# Mutating a nanobody against a bacterial host attachment protein

The target was a host attachment protein from a Deltaproteobacteria bacterium, possibly a single domain of it. The site combined a β-strand with neighboring helices and loops, offering backbone groups, hydrophobic patches and charged side chains.

Target sequence: MEKNIGLWVDHSKAYLVTLKAKSETRTRFDAEIDSERTASYGSADRSPEKKVERRRINQLKEWYSELIKAISSADRIYIFGPGKAKNELLIAIEEDEAIASKVVGVEAADAMTENQMAARVRSFYGKEDSMTVPAYRRPPGA

Starting nanobody: QVQLVETGGGLVQPGGSLRLSCTASGFIDDIDTMTWYRQAPGKQRELVAVIIVLTGSTNYTDSVRGRFTISRDNTKNMVYLQMNSLKPEDTAVYYCNVNFGASWGQGTQVTVSS

Folding the sequences together gives this model.
């Protein structure tokens, strides 16, 4: 059975929508990334902004590595989201030809709700009329 | 708002070829992905072919791999679908999409019939 996914991604979170047969599931990922605001908060001094930036770059690499592992079993991969995260992830994916060969779209999108993300993914794959969602979701805030 | 116009469809015999064209007009800020979809009567719309602008990578649904080729004209915001070795199961309305639009054009009919 073909496993089609959509991944909404920014520098702080990602939402994985998985479509398989008539089923849809949703998974949230949260990044552990130092914000640029932390480096510049309340300070005009010459503190080691470069050390914070190097740490952030490494955290982003680990973020994208976590996401790549999560999507590696998919048959088709659609990536969307705001800003540069989607393109940075795509570049990281391109280092693994087995996964890169599965990417079928990379598109800009603003912040959106999980329902909007799922609708976007269904629409991208042409599944908006036929999906039954007996989705086993992560518990919200429980 | 982007308008998409598909052309190049028609009636063709099995084994024949067609070349579809998609012209995007209106405001197009950043083109990330160009896509062809198709929808046959009574079936769901399906992804056919994709070109990812950032990497130049292309992808196809399995039923058309090796027979169809997506390409784009970097200078004119145009995307093409060269369709070879056409089969009756390729009969559908074909649609293009750029950066996932909320609206769809009328599409172009491809009919493969003996």
């Amino acid at each position: 059975m073909e496993k089609n996914i959509g991944l909404w991604v920014d520098h702080s979170k990602a939402y994985l929508v998985t479509l398989k047969a008539k089923s849809e599931t949703r998974t949230r990922f949260d990044a552990e990334i130092d914000s640029e605001r932390t480096a510049s908060y309340g300070s005009a001094d010459r503190s080691p902004e470069k050390k914070v930036e190097r740490r952030r770059i490494n955290q982003l690499k680990e973020w994208y590595s976590e996401l790549i592992k999560a999507i590696s079993s998919a048959d088709r991969i659609y990536i969307f989201g705001p800003g540069k995260a989607k393109n940075e992830l795509l570049i990281a994916i391109e280092e693994d030809e087995a996964i890169a060969s599965k990417v079928v779209g990379v598109e800009a999108a603003d912040a959106m709700t999980e329902n909007q993300m799922a609708a976007r993914v269904r629409s991208f794959y042409g599944k908006e009329d036929s999906m039954t969602v007996p989705a086993y979701r992560r518990p919200p805030g429980a | 708002q982007v308008q998409l116009v598909e052309t190049g469809g028609g009636l063709v015999q099995p084994g024949g070829s067609l070349r579809l064209s998609c012209t995007a007009s209106g405001f197009i800020d950043d083109i990330d992905t160009m896509t062809w979809y198709r929808q046959a009567p009574g079936k769901q719309r399906e992804l056919v072919a994709v070109i990812i602008v950032l990497t130049g990578s292309t992808n196809y649904t399995d039923s058309v791999r090796g027979r169809f080729t997506i390409s784009r004209d970097n200078t004119k915001n145009m995307v093409y679908l060269q369709m070879n070795s056409l089969k009756p199961e390729d009969t559908a309305v074909y649609y293009c999409n750029v950066n996932f639009g909320a609206s769809w054009g009328q599409g172009t009919q491809v009919t493969v019939s003996s």

Residues are numbered sequentially along each chain, not by an antibody scheme. All structures and binding changes were computed, not measured in the lab. Each variant was made from, and compared with, the best design so far, called the incumbent.

## D32E

In CDR1, D32 lay against target E107 and hydrogen-bonded to the backbone of target A108. Per the model, D32E probably left recognition of the target intact, and the starting design stayed. The pose shifted: E32 only grazed target N87, and framework Y37 stopped packing against target F124. The contacts did not explain why these losses cost so little.

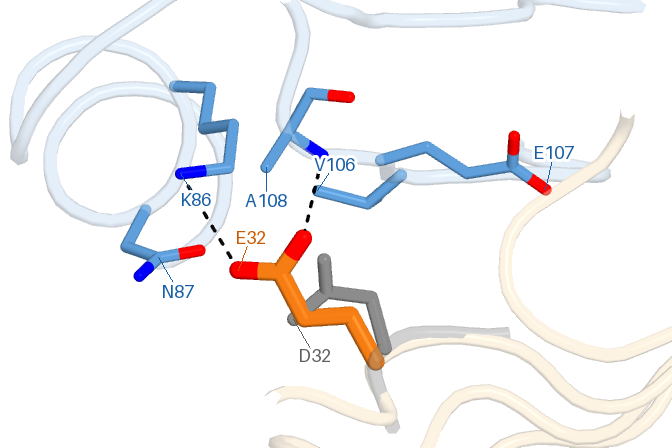
D32E near target K86, N87, E107 and A108, with the old side chain gray, the new one orange and target residues blue. Here and below, any dashes link polar atoms that lie close in one sampled model; the description keeps to bonds found in a majority of the models.

## L54I

L54, in CDR2, rested on target N87 and L90. The L54I variant's predicted engagement with the target faded sharply, and it was dropped. The model found no convincing pose. Isoleucine branches closer to the backbone than leucine, which may have suited this spot poorly.

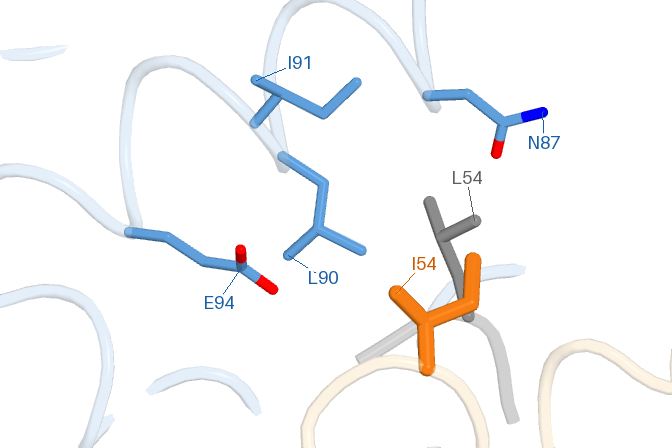
L54I beside target N87, L90, I91 and E94.

## I52Y and F100E

I52 in CDR2 touched target V103. F100 in CDR3 lay against target R120 and S123, and its backbone hydrogen-bonded to target E107. The double variant showed far poorer predicted binding and was discarded. It had no reliable pose. Tyrosine may have been too bulky, or glutamate repelled by target E107.

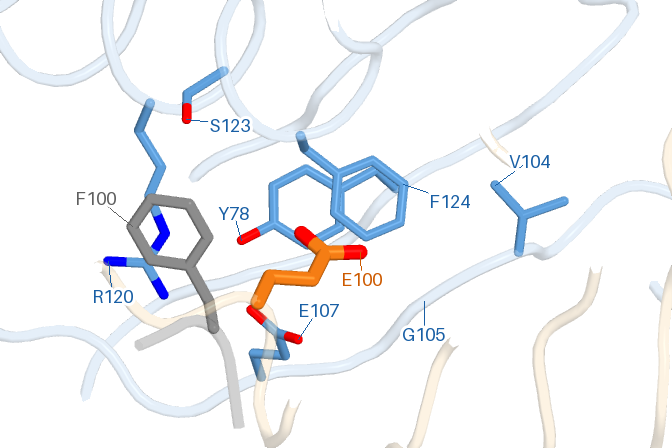
F100E laid onto the earlier pose, near target E107, R120, S123 and F124.

## T55N and F100Y

T55 in CDR2 sat against target L90 and E94, and F100 against target R120 and S123. Per the model, T55N with F100Y probably impaired recognition severely, so neither was kept. The complex could not be placed with confidence. Both mutations added polarity at packing positions, but their effects could not be separated.

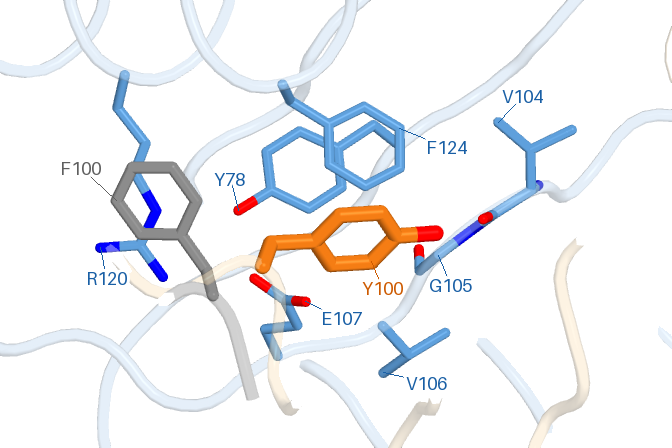
F100Y laid onto the earlier pose, near target Y78, E107, R120 and F124.

## V50S

V50 in CDR2 leaned on target V104. The V50S variant's modelled engagement with the target intensified, and it became the incumbent. S50 hydrogen-bonded to the backbone of target V104. A small hydroxyl-bearing side chain probably satisfied a backbone group that valine could only cover.

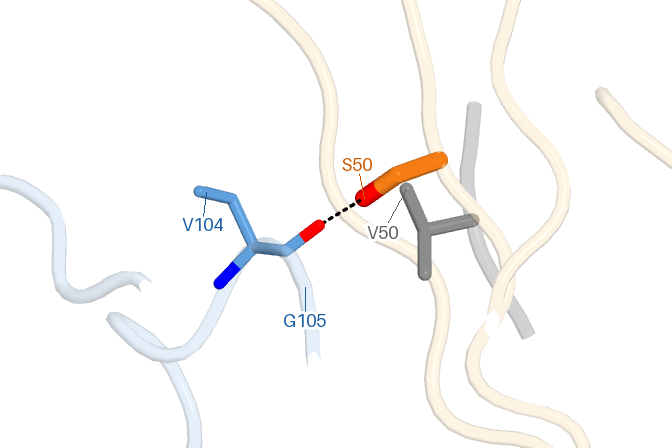
V50S beside target V104 and G105.

## S50F and T55I

S50 held its bond to the target V104 backbone, while T55 touched target L90 and E94. This variant showed much poorer predicted binding and was set aside. No dependable pose emerged. Both mutations removed a hydroxyl and added bulk, and phenylalanine could not have made serine's bond.

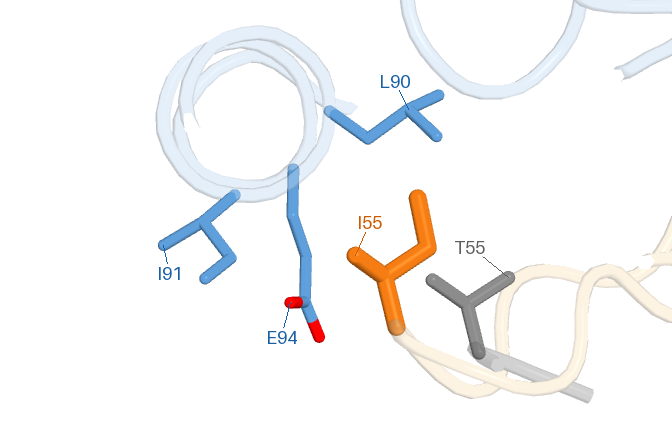
T55I beside target L90, I91 and E94.

## D32E and N59H

D32 contacted target E107 and A108. N59, in CDR2, bonded to the backbone of target S101 and touched target V104. Per the model, the pair probably enhanced recognition, and both were carried forward.

E32 formed a salt bridge with target K86, plausibly thanks to its longer reach, while H59 packed against target R76 and V104. D32E alone had been neutral, but that was before V50S, so neither mutation could take sole credit.

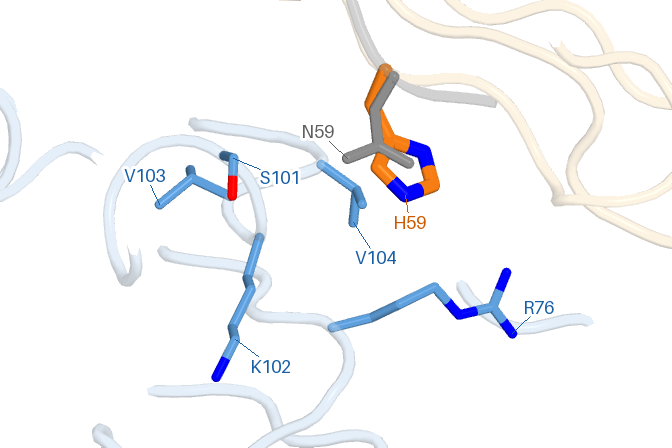
N59H near target R76, S101 and V104.

## S57D and G101S

S57 in CDR2 brushed target E94, and G101 in CDR3 had no lasting target contact. The variant's predicted engagement fell steeply, leaving the incumbent in place. Its pose was unresolved. Aspartate may have been repelled by target E94, or losing glycine may have restricted the CDR3 backbone.

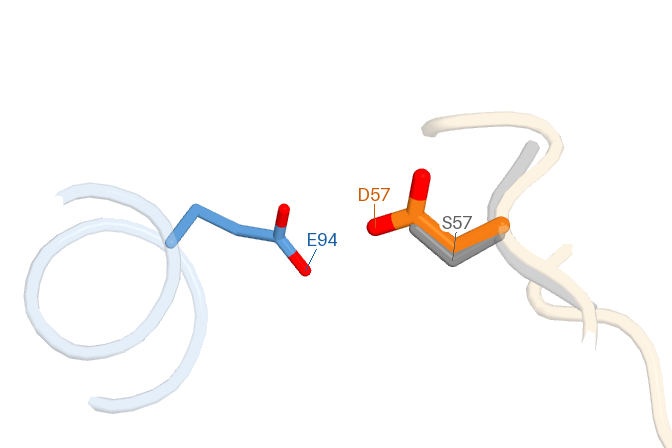
S57D laid onto the earlier pose, beside target E94.

## T33H and S50V

T33 in CDR1 lay on target G105 and bonded to the backbone of target V106, while S50 bonded to that of target V104. The variant showed far poorer computed binding and was rejected. No credible pose was found. Both mutations removed hydroxyls facing the target backbone, and either might have been responsible.

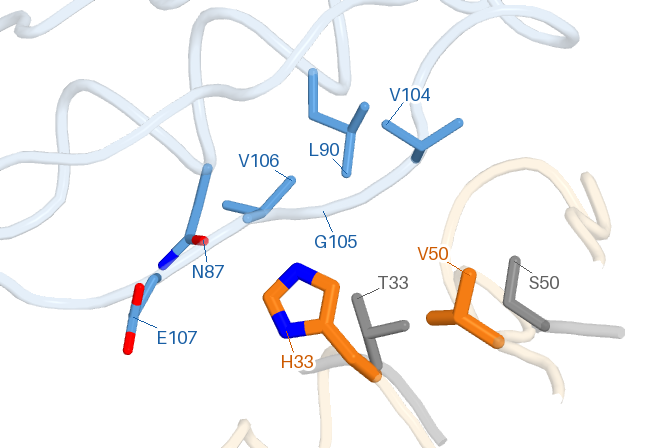
T33H and S50V near target V104, G105 and V106.

## S50Y

Here only S50, the partner of the target V104 backbone, was changed. Per the model, S50Y probably impaired recognition, and serine stayed. The nanobody adopted a different pose, with Y50 against target L90 and E94 and hydrogen-bonded to the latter. The ring was probably too large for the original arrangement.

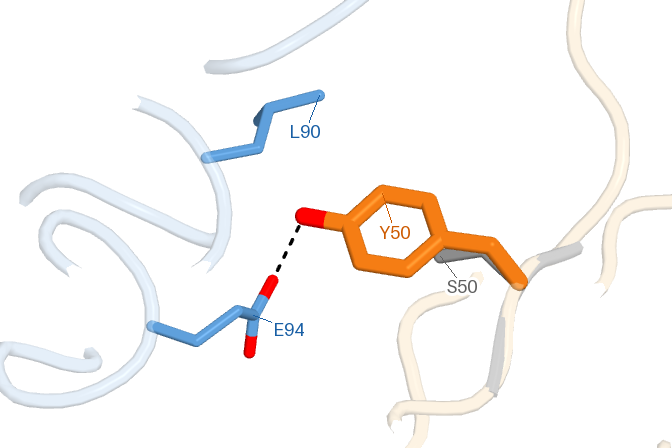
S50Y with the old binder laid onto the new pose, beside target L90 and E94.

## S50V

S50V alone restored the starting residue in place of the serine bonded to target V104. Modelled engagement with the target faded drastically, and the reversion was not kept. It gave no trustworthy pose, although valine had been tolerated at the start. With E32 and H59 present, the design apparently relied more on serine's bond. This mutation could also account for the earlier result with T33H.

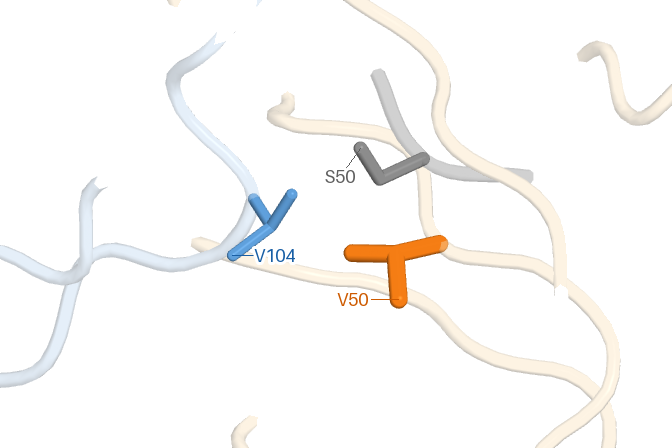
S50V beside target V104.

## E32D and T35D

E32 formed a salt bridge with target K86, and T35 in CDR1 just reached target F124. The variant showed much poorer predicted binding and was abandoned. The model could not settle on a pose. The shorter D32 may have fallen short of the lysine, or D35 may have buried a charge beside the aromatic ring.

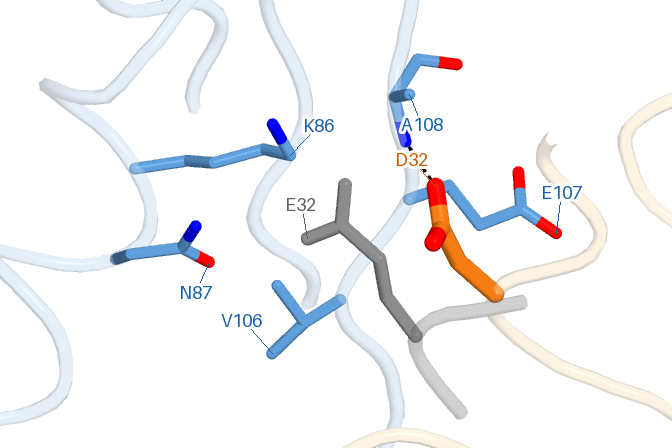
E32D near target K86, N87 and A108.

## T33S and S50V

T33 contacted target G105 and V106, and S50 bonded to target V104. Per the model, the pair probably impaired recognition greatly, so the incumbent stood. No firm pose was obtained. Because S50V alone had done similar damage, this revealed little about serine at position 33.

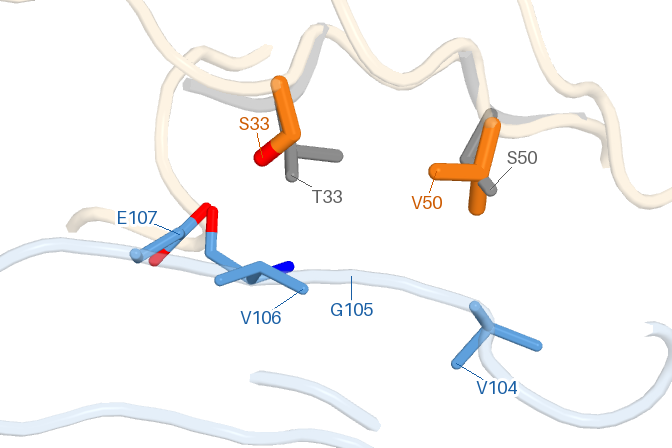
T33S and S50V laid onto the earlier pose, near target V104, G105 and V106.

## T55S and N99K

T55 rested on target L90 and E94, and N99 in CDR3 skimmed target E107. The variant's predicted engagement remained about steady, and it was not adopted. In a shifted pose, S55 only grazed target E94, and K99 made no salt bridge with target E107. Placing opposite charges near each other evidently did not guarantee pairing.

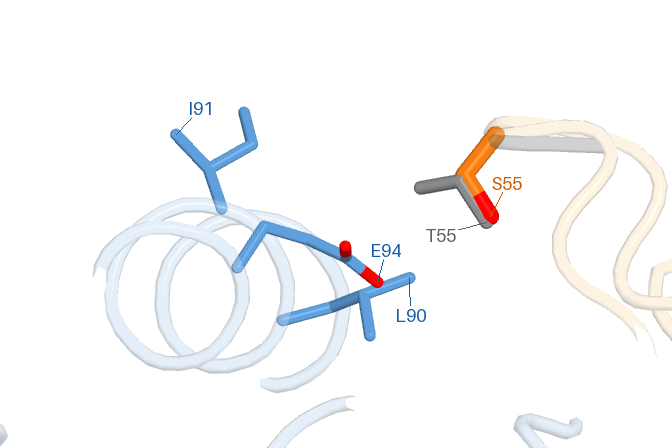
T55S beside target L90, I91 and E94.

## S57R and F100V

S57 scarcely reached target E94, and in this incumbent F100 packed only against target R120. The variant showed far better predicted binding and became the incumbent.

R57 lay along target E94 and A100 and formed salt bridges with target E94 and E97. V100 nestled against target R120, S123 and F124, and its backbone bonded to target E107. Elsewhere, E32 gained a hydrogen bond to target N87, and N99 one to the target A108 backbone. Charge pairing and a more compact CDR3 side chain may both have helped.

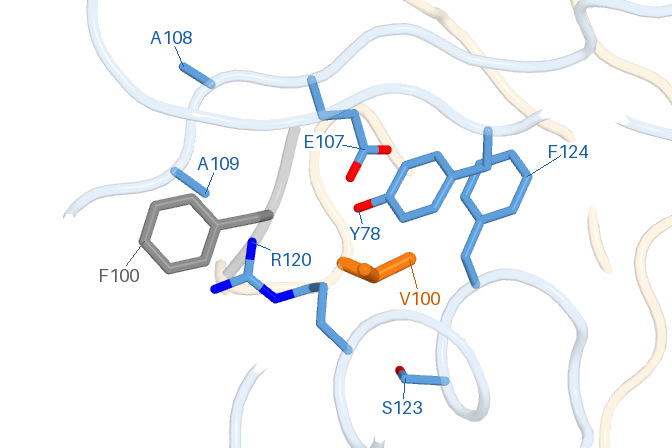
F100V near target E107, R120, S123 and F124.

## R57Q

R57 paired with target E94 and E97 and lay against target A100. Per the model, R57Q probably impaired recognition severely, and arginine was retained. Q57 only brushed target A100 and S101. V100 lost contact with target S123, though framework R45 gained a bond to that residue's backbone. Glutamine is polar but shorter and uncharged, so arginine's charge and reach were probably what mattered.

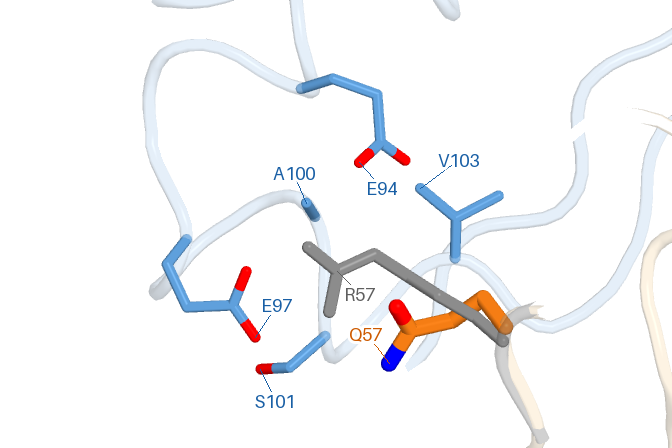
R57Q near target E94, E97, A100 and S101.

## What this target wants from a binder

The best design carried D32E, V50S, S57R, N59H and F100V. Its interface was modelled with confidence, and its predicted binding was far better than that of the starting nanobody.

Final nanobody: QVQLVETGGGLVQPGGSLRLSCTASGFIDDIETMTWYRQAPGKQRELVASIIVLTGRTHYTDSVRGRFTISRDNTKNMVYLQMNSLKPEDTAVYYCNVNVGASWGQGTQVTVSS

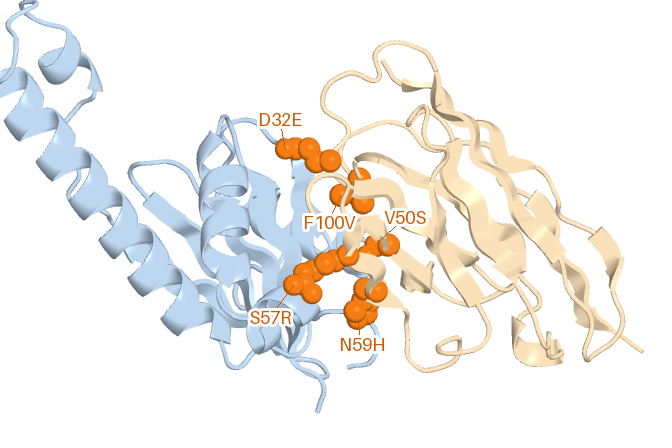
The final complex, with the target pale blue, the nanobody pale orange and side chains that differ from the start as orange spheres.

The predictions favored hydrogen bonds along the target backbone from V104 to A108, supplied by nanobody S50, T33, E32 and N99. They also favored complementary charges on either side: a long, positive side chain at 57 for target E94 and E97, and glutamate at 32 for target K86. Single mutations gave the firmest support to serine at 50, arginine at 57 and leucine at 54.

Packing completed the modelled interface. Nanobody I52 covered target V103, V104 and V106, L54 and T55 met target L90, and H59 lay against target R76 and V104. Framework Y37 and L47 joined the compact V100 around target F124.

The predictions argued against valine or an aromatic ring at 50, isoleucine at 54 and glutamine at 57. Acidic residues at 35, 57 or 100 and tyrosine at 52 or 100 also looked unfavorable, though each was tested only alongside another mutation.